# Substitutions in a minibinder against an Actinomycetes SRPBCC domain-containing protein

Target, an SRPBCC domain-containing protein from Actinomycetes: MRIIDTSVVVAAPVDVVWRTLLDFGAYPLWNPFIVSISGAAVVGARLTVRIRPPGGRAMTFTPTVRAVEPGRRLSWRGAAPVPGLFAGVHEFVLDADGDRTVVGHRERFTGLLVPLLRGTLDRTARGFVECNEALRARAGTRPAGPAAGV

Starting binder: LEEELEKLKSWIKRVFSDDDDDLDEETRAELFEQFKEMLRKILRRLRRSRSSKKSSKSGSEAARARALREFIRFFAQFLDALEEEEEEERRRRQ

Backbone model:
Amino acid sequence: MRIIDTSVVVAAPVDVVWRTLLDFGAYPLWNPFIVSISGAAVVGARLTVRIRPPGGRAMTFTPTVRAVEPGRRLSWRGAAPVPGLFAGVHEFVLDADGDRTVVGHRERFTGLLVPLLRGTLDRTARGFVECNEALRARAGTRPAGPAAGV
Amino acid sequence: LEEELEKLKSWIKRVFSDDDDDLDEETRAELFEQFKEMLRKILRRLRRSRSSKKSSKSGSEAARARALREFIRFFAQFLDALEEEEEEERRRRQ
């Protein structure tokens, strides 16, 4: 079993961060790790997720949505087509902190293939950090307009 | 097809989950290469079967065709990841 567990503080209210995470169509514009994601953010729906770990090849997964709890938690689970080989539960957890948001970003990997992929999972962990910083920049700099001042 | 998958799972369990402490580095490396070659052969067979086939089907064959495509995608990506592990290993030694 391998756990990747990261966090970032975003200078934006939780509802702004949540909408940013759910706007799947915009991911190619800002997310260097989750380079595309499509499908419905509805429990039980199947997503198509393309990831690119730093220095690695892009990979495509078709996980199933596990949780969509507005302003709190977004989670999906992907697994190899052969039971027991490989599975991951990917999760974003949001905690409001005044006008800021603490974002927990983690994934738990299980299966027989996990020990064979240590380097790939280490790169994936660095990818989570890149994703977190991109989320911070995307959501934390969402101005109403530069000169509007309102 | 299902038989091939169960064979693969049994082989992985035997080689990578039990008695690894009893194997020297050279033997472990050879078994790992055999594992990769077995995956390549399975993948080539499945791709050839898919491309050379005219559609013959029963009611449940569509579900099996989808499972086959997902199997091919997973293993192709897994083989790529294993090659990246080997490249990473070489770079670390330099």
């Amino acid at each position: 079993m391998r756990i990747i567990d990261t966090s970032v503080v975003v200078a934006a209210p939780v509802d702004v961060v949540w909408r940013t995470l759910l706007d799947f169509g915009a991911y190619p514009l800002w997310n260097p790790f989750i380079v595309s994601i499509s499908g419905a953010a509805v429990v039980g729906a199947r997503l198509t997720v393309r990831i690119r770990p730093p220095g690695g090849r892009a990979m495509t997964f078709t996980p199933t949505v596990r949780a969509v709890e507005p302003g709190r938690r977004l989670s999906w689970r992907g697994a190899a087509p052969v039971p027991g080989l490989f599975a991951g539960v990917h999760e974003f957890v949001l905690d409001a902190d005044g006008d800021r948001t603490v974002v927990g970003h983690r994934e738990r990997f299980t299966g027989l293939l996990v020990p064979l992929l240590r380097g790939t999972l280490d790169r994936t962990a660095r990818g989570f950090v890149e994703c977190n910083e991109a989320l911070r920049a995307r959501a934390g700099t969402r101005p109403a307009g530069p000169a509007a001042g309102v | 097809l299902e038989e091939e998958l169960e064979k693969l799972k049994s082989w992985i369990k035997r080689v990578f989950s039990d008695d690894d402490d009893d194997l020297d580095e050279e033997t472990r490396a050879e078994l790992f290469e055999q594992f990769k070659e077995m995956l390549r052969k399975i993948l080539r067979r499945l791709r050839r079967s898919r491309s050379s086939k005219k559609s013959s089907k029963s009611g449940s064959e569509a579900a099996r065709a989808r499972a086959l495509r997902e199997f091919i995608r997973f293993f192709a990506q897994f083989l790529d990841a294993l090659e990246e592990e080997e490249e990473e290993e070489r770079r670390r030694r330099q």

All structures and effects on binding described here were computational predictions, and none was measured.

## Q77L

When Q77L was modeled, the complex was destabilized. Q77, on the binder's third helix, had rested against target M59 and hydrogen-bonded to the backbone of T60. Leucine's side chain cannot make that bond, which may explain the loss, though the mutant could not be placed reliably enough to check.

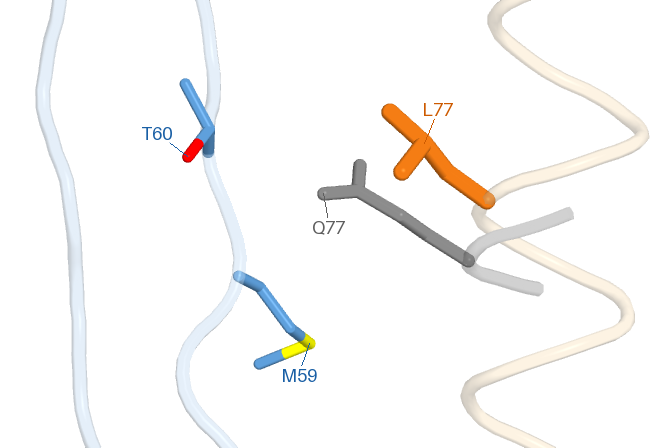
Q77L near target M59 and T60, with the old side chain in gray, the new one in orange and target residues in blue. Throughout, dashed lines are the polar contacts of just the one model drawn; only those that persist from model to model count as bonds in the text.

## E84R

E84R left predicted binding about where it was. E84, further along helix 3, had formed salt bridges with target R57 and R123, whereas arginine only grazed that area. Since even reversing the charge was tolerated, those bridges probably contributed little.

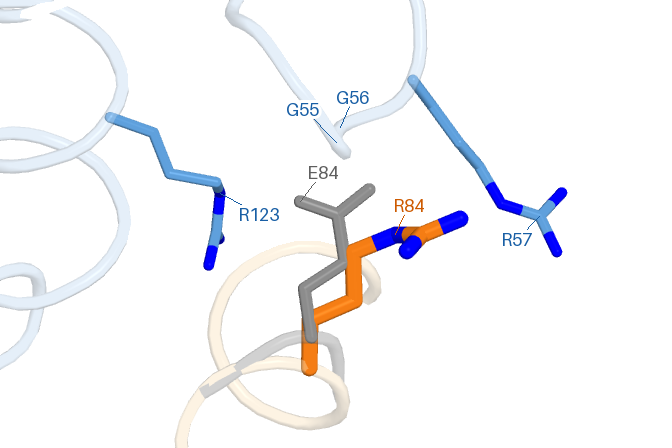
E84R with target G55, G56, R57 and R123.

## F35M

Set against the parent sequence, F35M was predicted to bind far better. Both side chains reached from helix 2 to target L116. Elsewhere, binder F74 traded target F86 for L85, E83 paired with target R57, and I12 left target L112. Flexible methionine may have let the hydrophobic surfaces settle together better than a rigid ring did, though the contacts alone did not explain so large a gain. This mutant became the parent sequence.

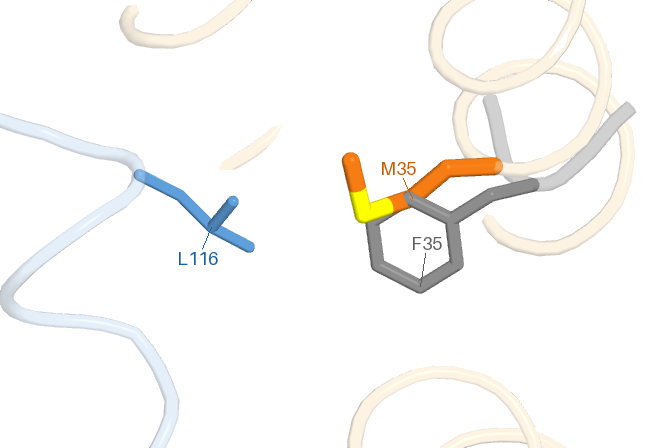
F35M beside target L116.

## A81R

A81R brought a loss in predicted affinity. The helix 3 alanine had lightly brushed target L117 and T120. Arginine packed against M59 and T120 but put its positive charge near target R57, so repulsion, perhaps with crowding, likely outweighed the added contact.

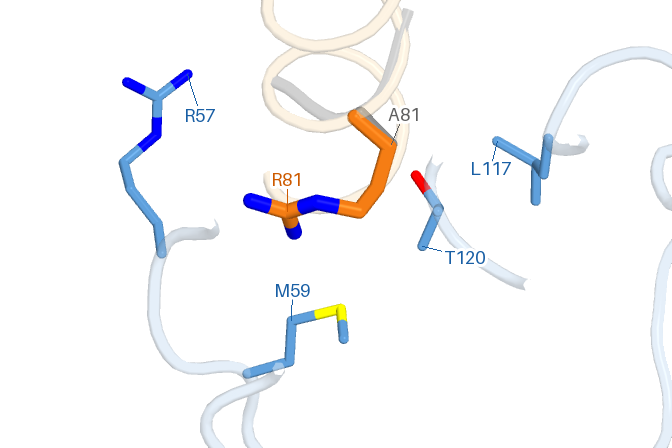
A81R among target R57, M59, L117 and T120.

## E85W

According to the model, E85W likely diminished binding. E85, on helix 3, had packed against target L117 and G119 while hydrogen-bonding to the R118–T120 backbone and the T120 side chain. Tryptophan lost this network and scarcely reached G119. A carboxylate suits the exposed backbone NH groups at the start of a helix, and a bulky ring was apparently no replacement.

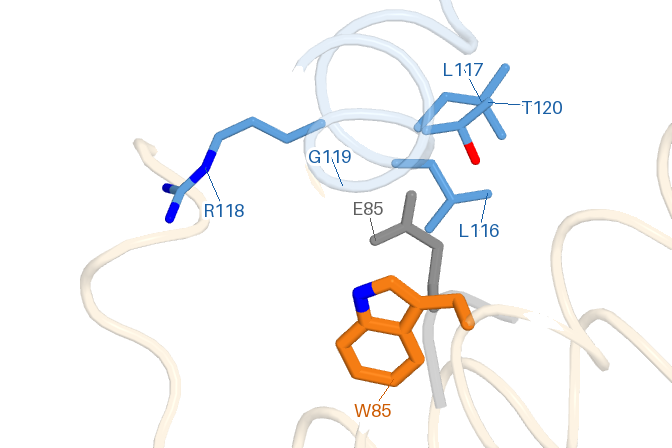
E85W beside target residues L116 through T120.

## D80I

With D80I, the modeled complex was essentially unaffected. Isoleucine kept the aspartate's packing against target R57 but gave up its salt bridge, and binder E83 also lost its bridge to R57. Pairing helix 3 with this arginine again looked dispensable.

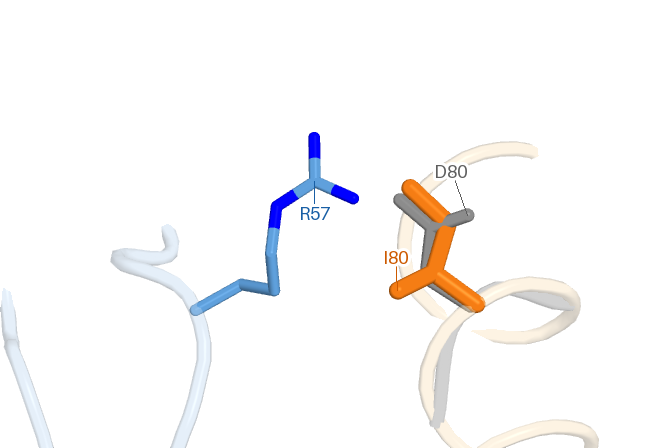
D80I next to target R57.

## Q77F

Q77F weakened predicted binding. Phenylalanine kept the contact with target M59 and reached L117, but the backbone hydrogen bond to T60 disappeared, and binder F78 lost touch with L117. Both hydrophobic replacements at position 77 had now fared worse, suggesting that glutamine's polar amide mattered more than extra nonpolar surface.

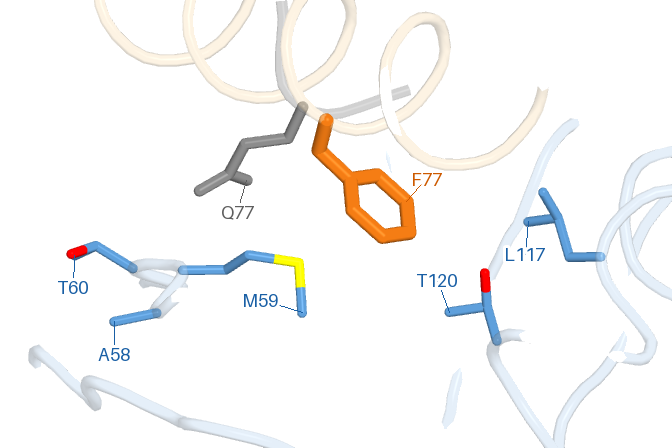
Q77F with target A58, M59, T60, L117 and T120.

## F16M

F16M was indistinguishable from the parent sequence in predicted binding. In the loop after helix 1, F16 had lain against target L116, while methionine met L112. Helix 1 also changed partners: L8, W11 and I12 picked up target V82, L112 and G84, as L5, K9 and K13 lost contacts. The exchanges seemed to cancel out.

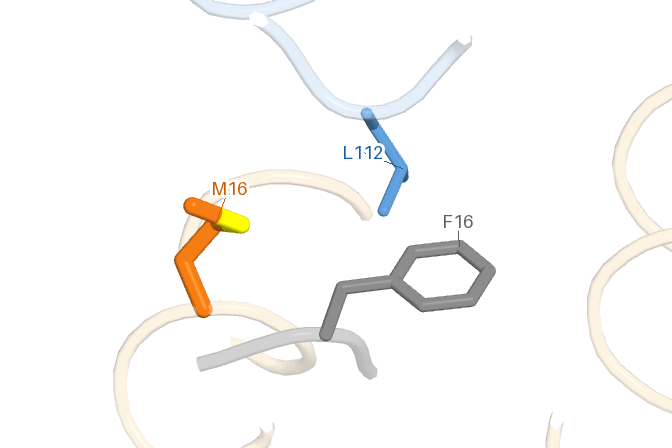
F16M near target L112, with the old binder overlaid on the new pose.

## F16Y

F16Y gave a gain in predicted affinity. Tyrosine left target L116, packed against G111 and L112, and hydrogen-bonded to the G111 backbone. The pose shifted, with helix 1 making the same exchanges seen with methionine. Those alone had brought no benefit, so the hydroxyl-bearing ring was the likelier cause. F16Y joined F35M in the parent sequence.

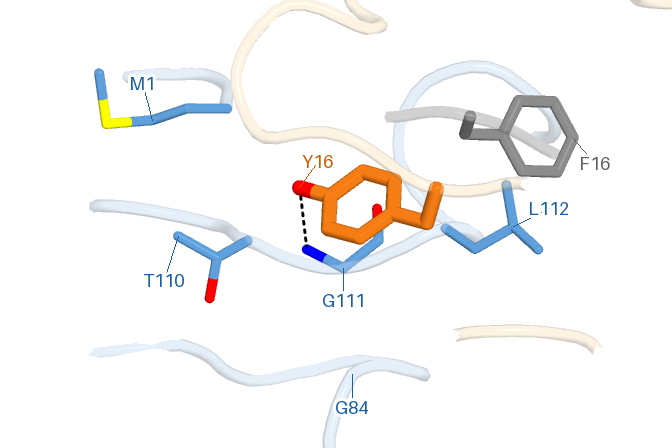
F16Y with target M1, G84, T110, G111 and L112, the old binder overlaid on the new pose.

## L82I

By the model's account, L82I likely reduced binding sharply. L82, on helix 3, had nestled among target L113, L116 and L117, but isoleucine made only glancing contact with the latter two. Helix 1 also slipped back toward its earlier partners. Isoleucine branches closer to the backbone, so this patch probably needed leucine's shape as well as its hydrophobicity.

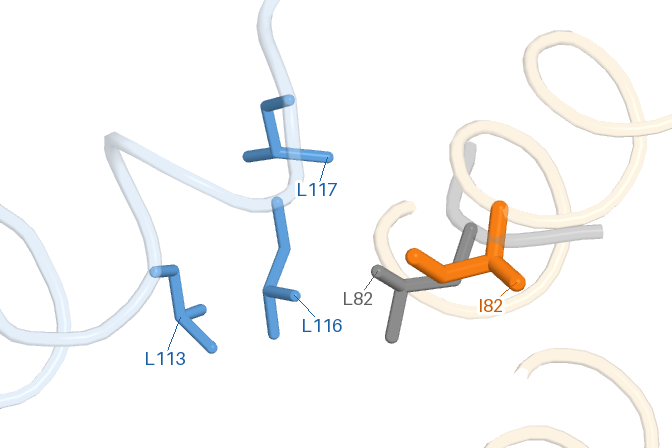
L82I facing target L113, L116 and L117.

## E85Q

When E85Q was modeled, the complex was greatly destabilized. Glutamine kept the packing and hydrogen bonds around target L117–T120 and even added a bond to the L116 backbone. However, the pose shifted and helix 1 lost its newer contacts. Together with E85W, this suggested that the negative charge itself mattered, plausibly by complementing the positive end of the target helix.

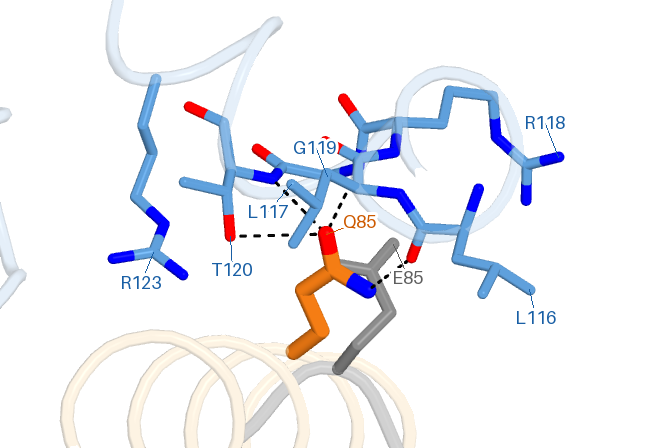
E85Q with target L116 through T120 and R123.

## S17P

S17P strengthened predicted binding, although neither residue at this loop position made lasting contact with the target. Nearby, binder D19 gained a backbone-to-backbone hydrogen bond with target M1, packing against T110, and a bond to the G111 backbone, while Y16 lost its own bond to G111. Proline restricts the backbone and may have held the loop in a shape that presented D19. S17P was added to the parent sequence.

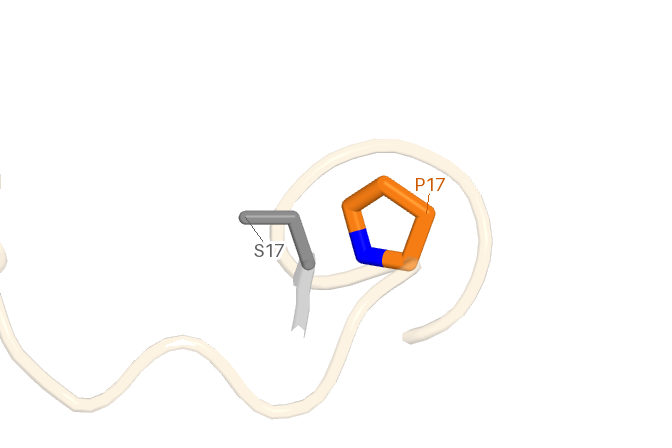
S17P, with no target residue close enough to be drawn.

## Y16F

Compared with the parent sequence, the Y16F reversion was predicted to bind less well. Y16 had packed against target G111, L112 and P115. Phenylalanine returned to L116, and binder L8 and W11 lost their contacts. Tyrosine was thus preferred even without its G111 hydrogen bond, perhaps because its polar tip favored a different seating of the ring and helix 1.

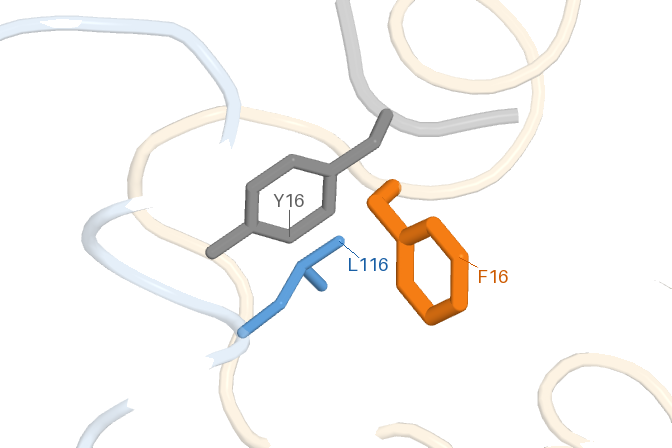
Y16F near target L116, with the old binder overlaid on the new pose.

## R73H

R73H made no real difference to predicted affinity. On helix 3, histidine replaced arginine's packing against target T60 with a hydrogen bond to its backbone. Meanwhile, binder F78 lost target M59 and F61, and F74 lost L85, possibly offsetting the new bond. The parent sequence kept arginine.

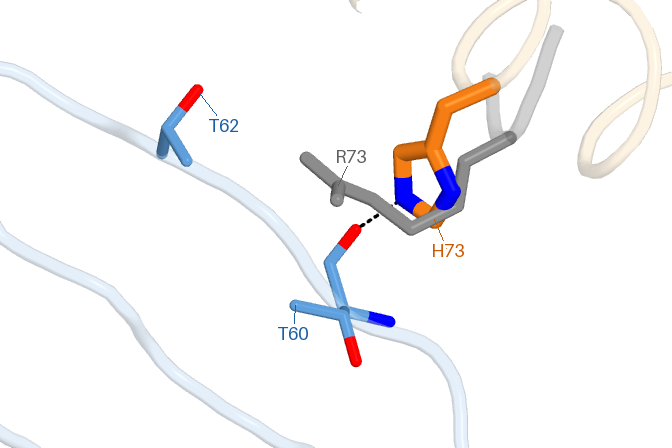
R73H beside target T60 and T62.

## D22I

The model indicated that D22I likely cost a great deal of binding. Neither residue at this loop position touched the target consistently, and the modest changes around binder F74, F75 and E84 did not explain the drop. Aspartate may have supported the loop's shape in a way that a branched hydrophobic residue could not.

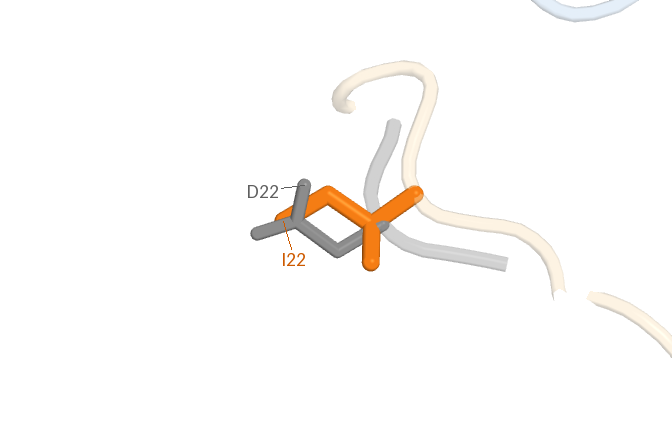
D22I with the old binder overlaid on the new pose and no target residue near enough to show.

## E88D

Modeling E88D left the complex about as stable as before. The shorter acid, late in helix 3, still formed a salt bridge with target R123. Binder E84 gained a bridge to R123 too, while F78 lost some packing. Side-chain length appeared unimportant here, and E88 was retained.

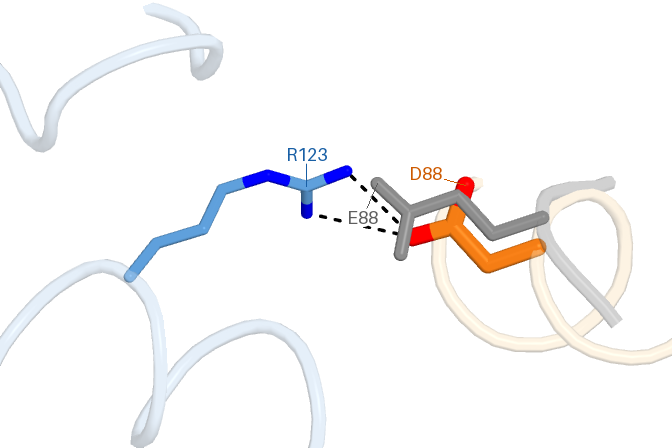
E88D with target R123.

## E84D

E84D left predicted binding as it was. Aspartate preserved glutamate's salt bridge to target R57. As with E84R, position 84 seemed permissive, and the parent sequence stayed unchanged.

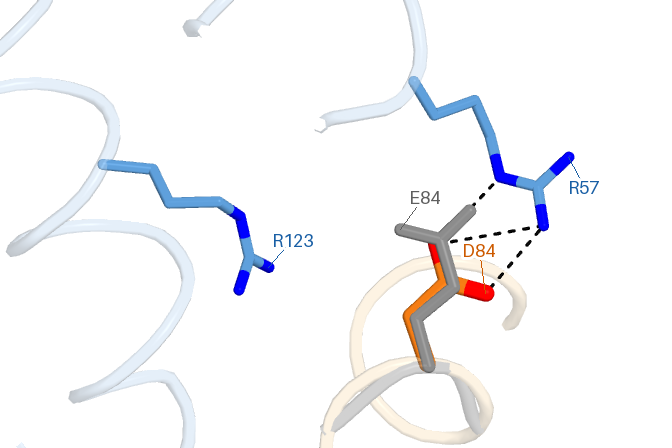
E84D with target R57 and R123.

## The resulting design

The best design was F35M+F16Y+S17P, which had a confidently modeled interface and was predicted to bind far better than the starting binder.

Its sequence: LEEELEKLKSWIKRVYPDDDDDLDEETRAELFEQMKEMLRKILRRLRRSRSSKKSSKSGSEAARARALREFIRFFAQFLDALEEEEEEERRRRQ

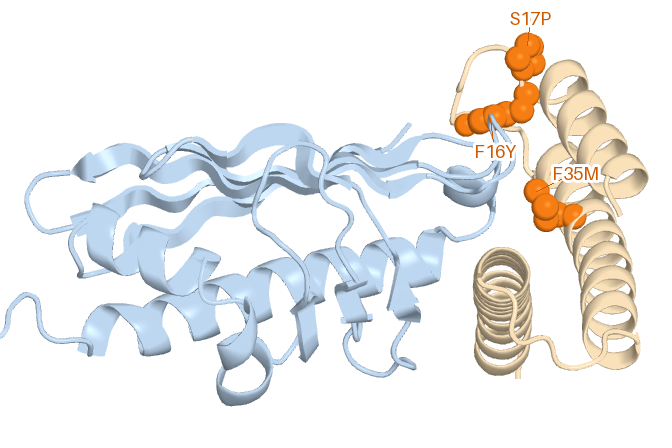
The whole final complex, with the target in pale blue, the binder in pale orange and the side chains that differ from the start as orange spheres.

## What this target wants from a binder

The predictions favored a well-fitted hydrophobic center. Binder M35 covered target L85, L112, L113 and L116, while L82 met L113, L116 and L117. Methionine outdid phenylalanine at 35, and leucine outdid isoleucine at 82, both by wide margins. Binder F71, F74, F75 and F78 extended this surface toward target P81 and F61, with L8, W11 and I12 alongside, though none of these was substituted.

Beside that center, the model preferred polar anchors to the target backbone: glutamine at binder position 77 for T60, and negatively charged glutamate at 85 for R118–T120. In the binder loop, it favored tyrosine at 16, proline at 17 and aspartate at 22, even though the last two made no steady target contact.

Binder positions 73, 80, 84 and 88 tolerated the substitutions tried, and salt bridges to target R57 seemed optional. The changes to avoid, on these predictions, were hydrophobic residues at 77, loss of the charge at 85, arginine at 81 near target R57, and isoleucine at 22 or 82.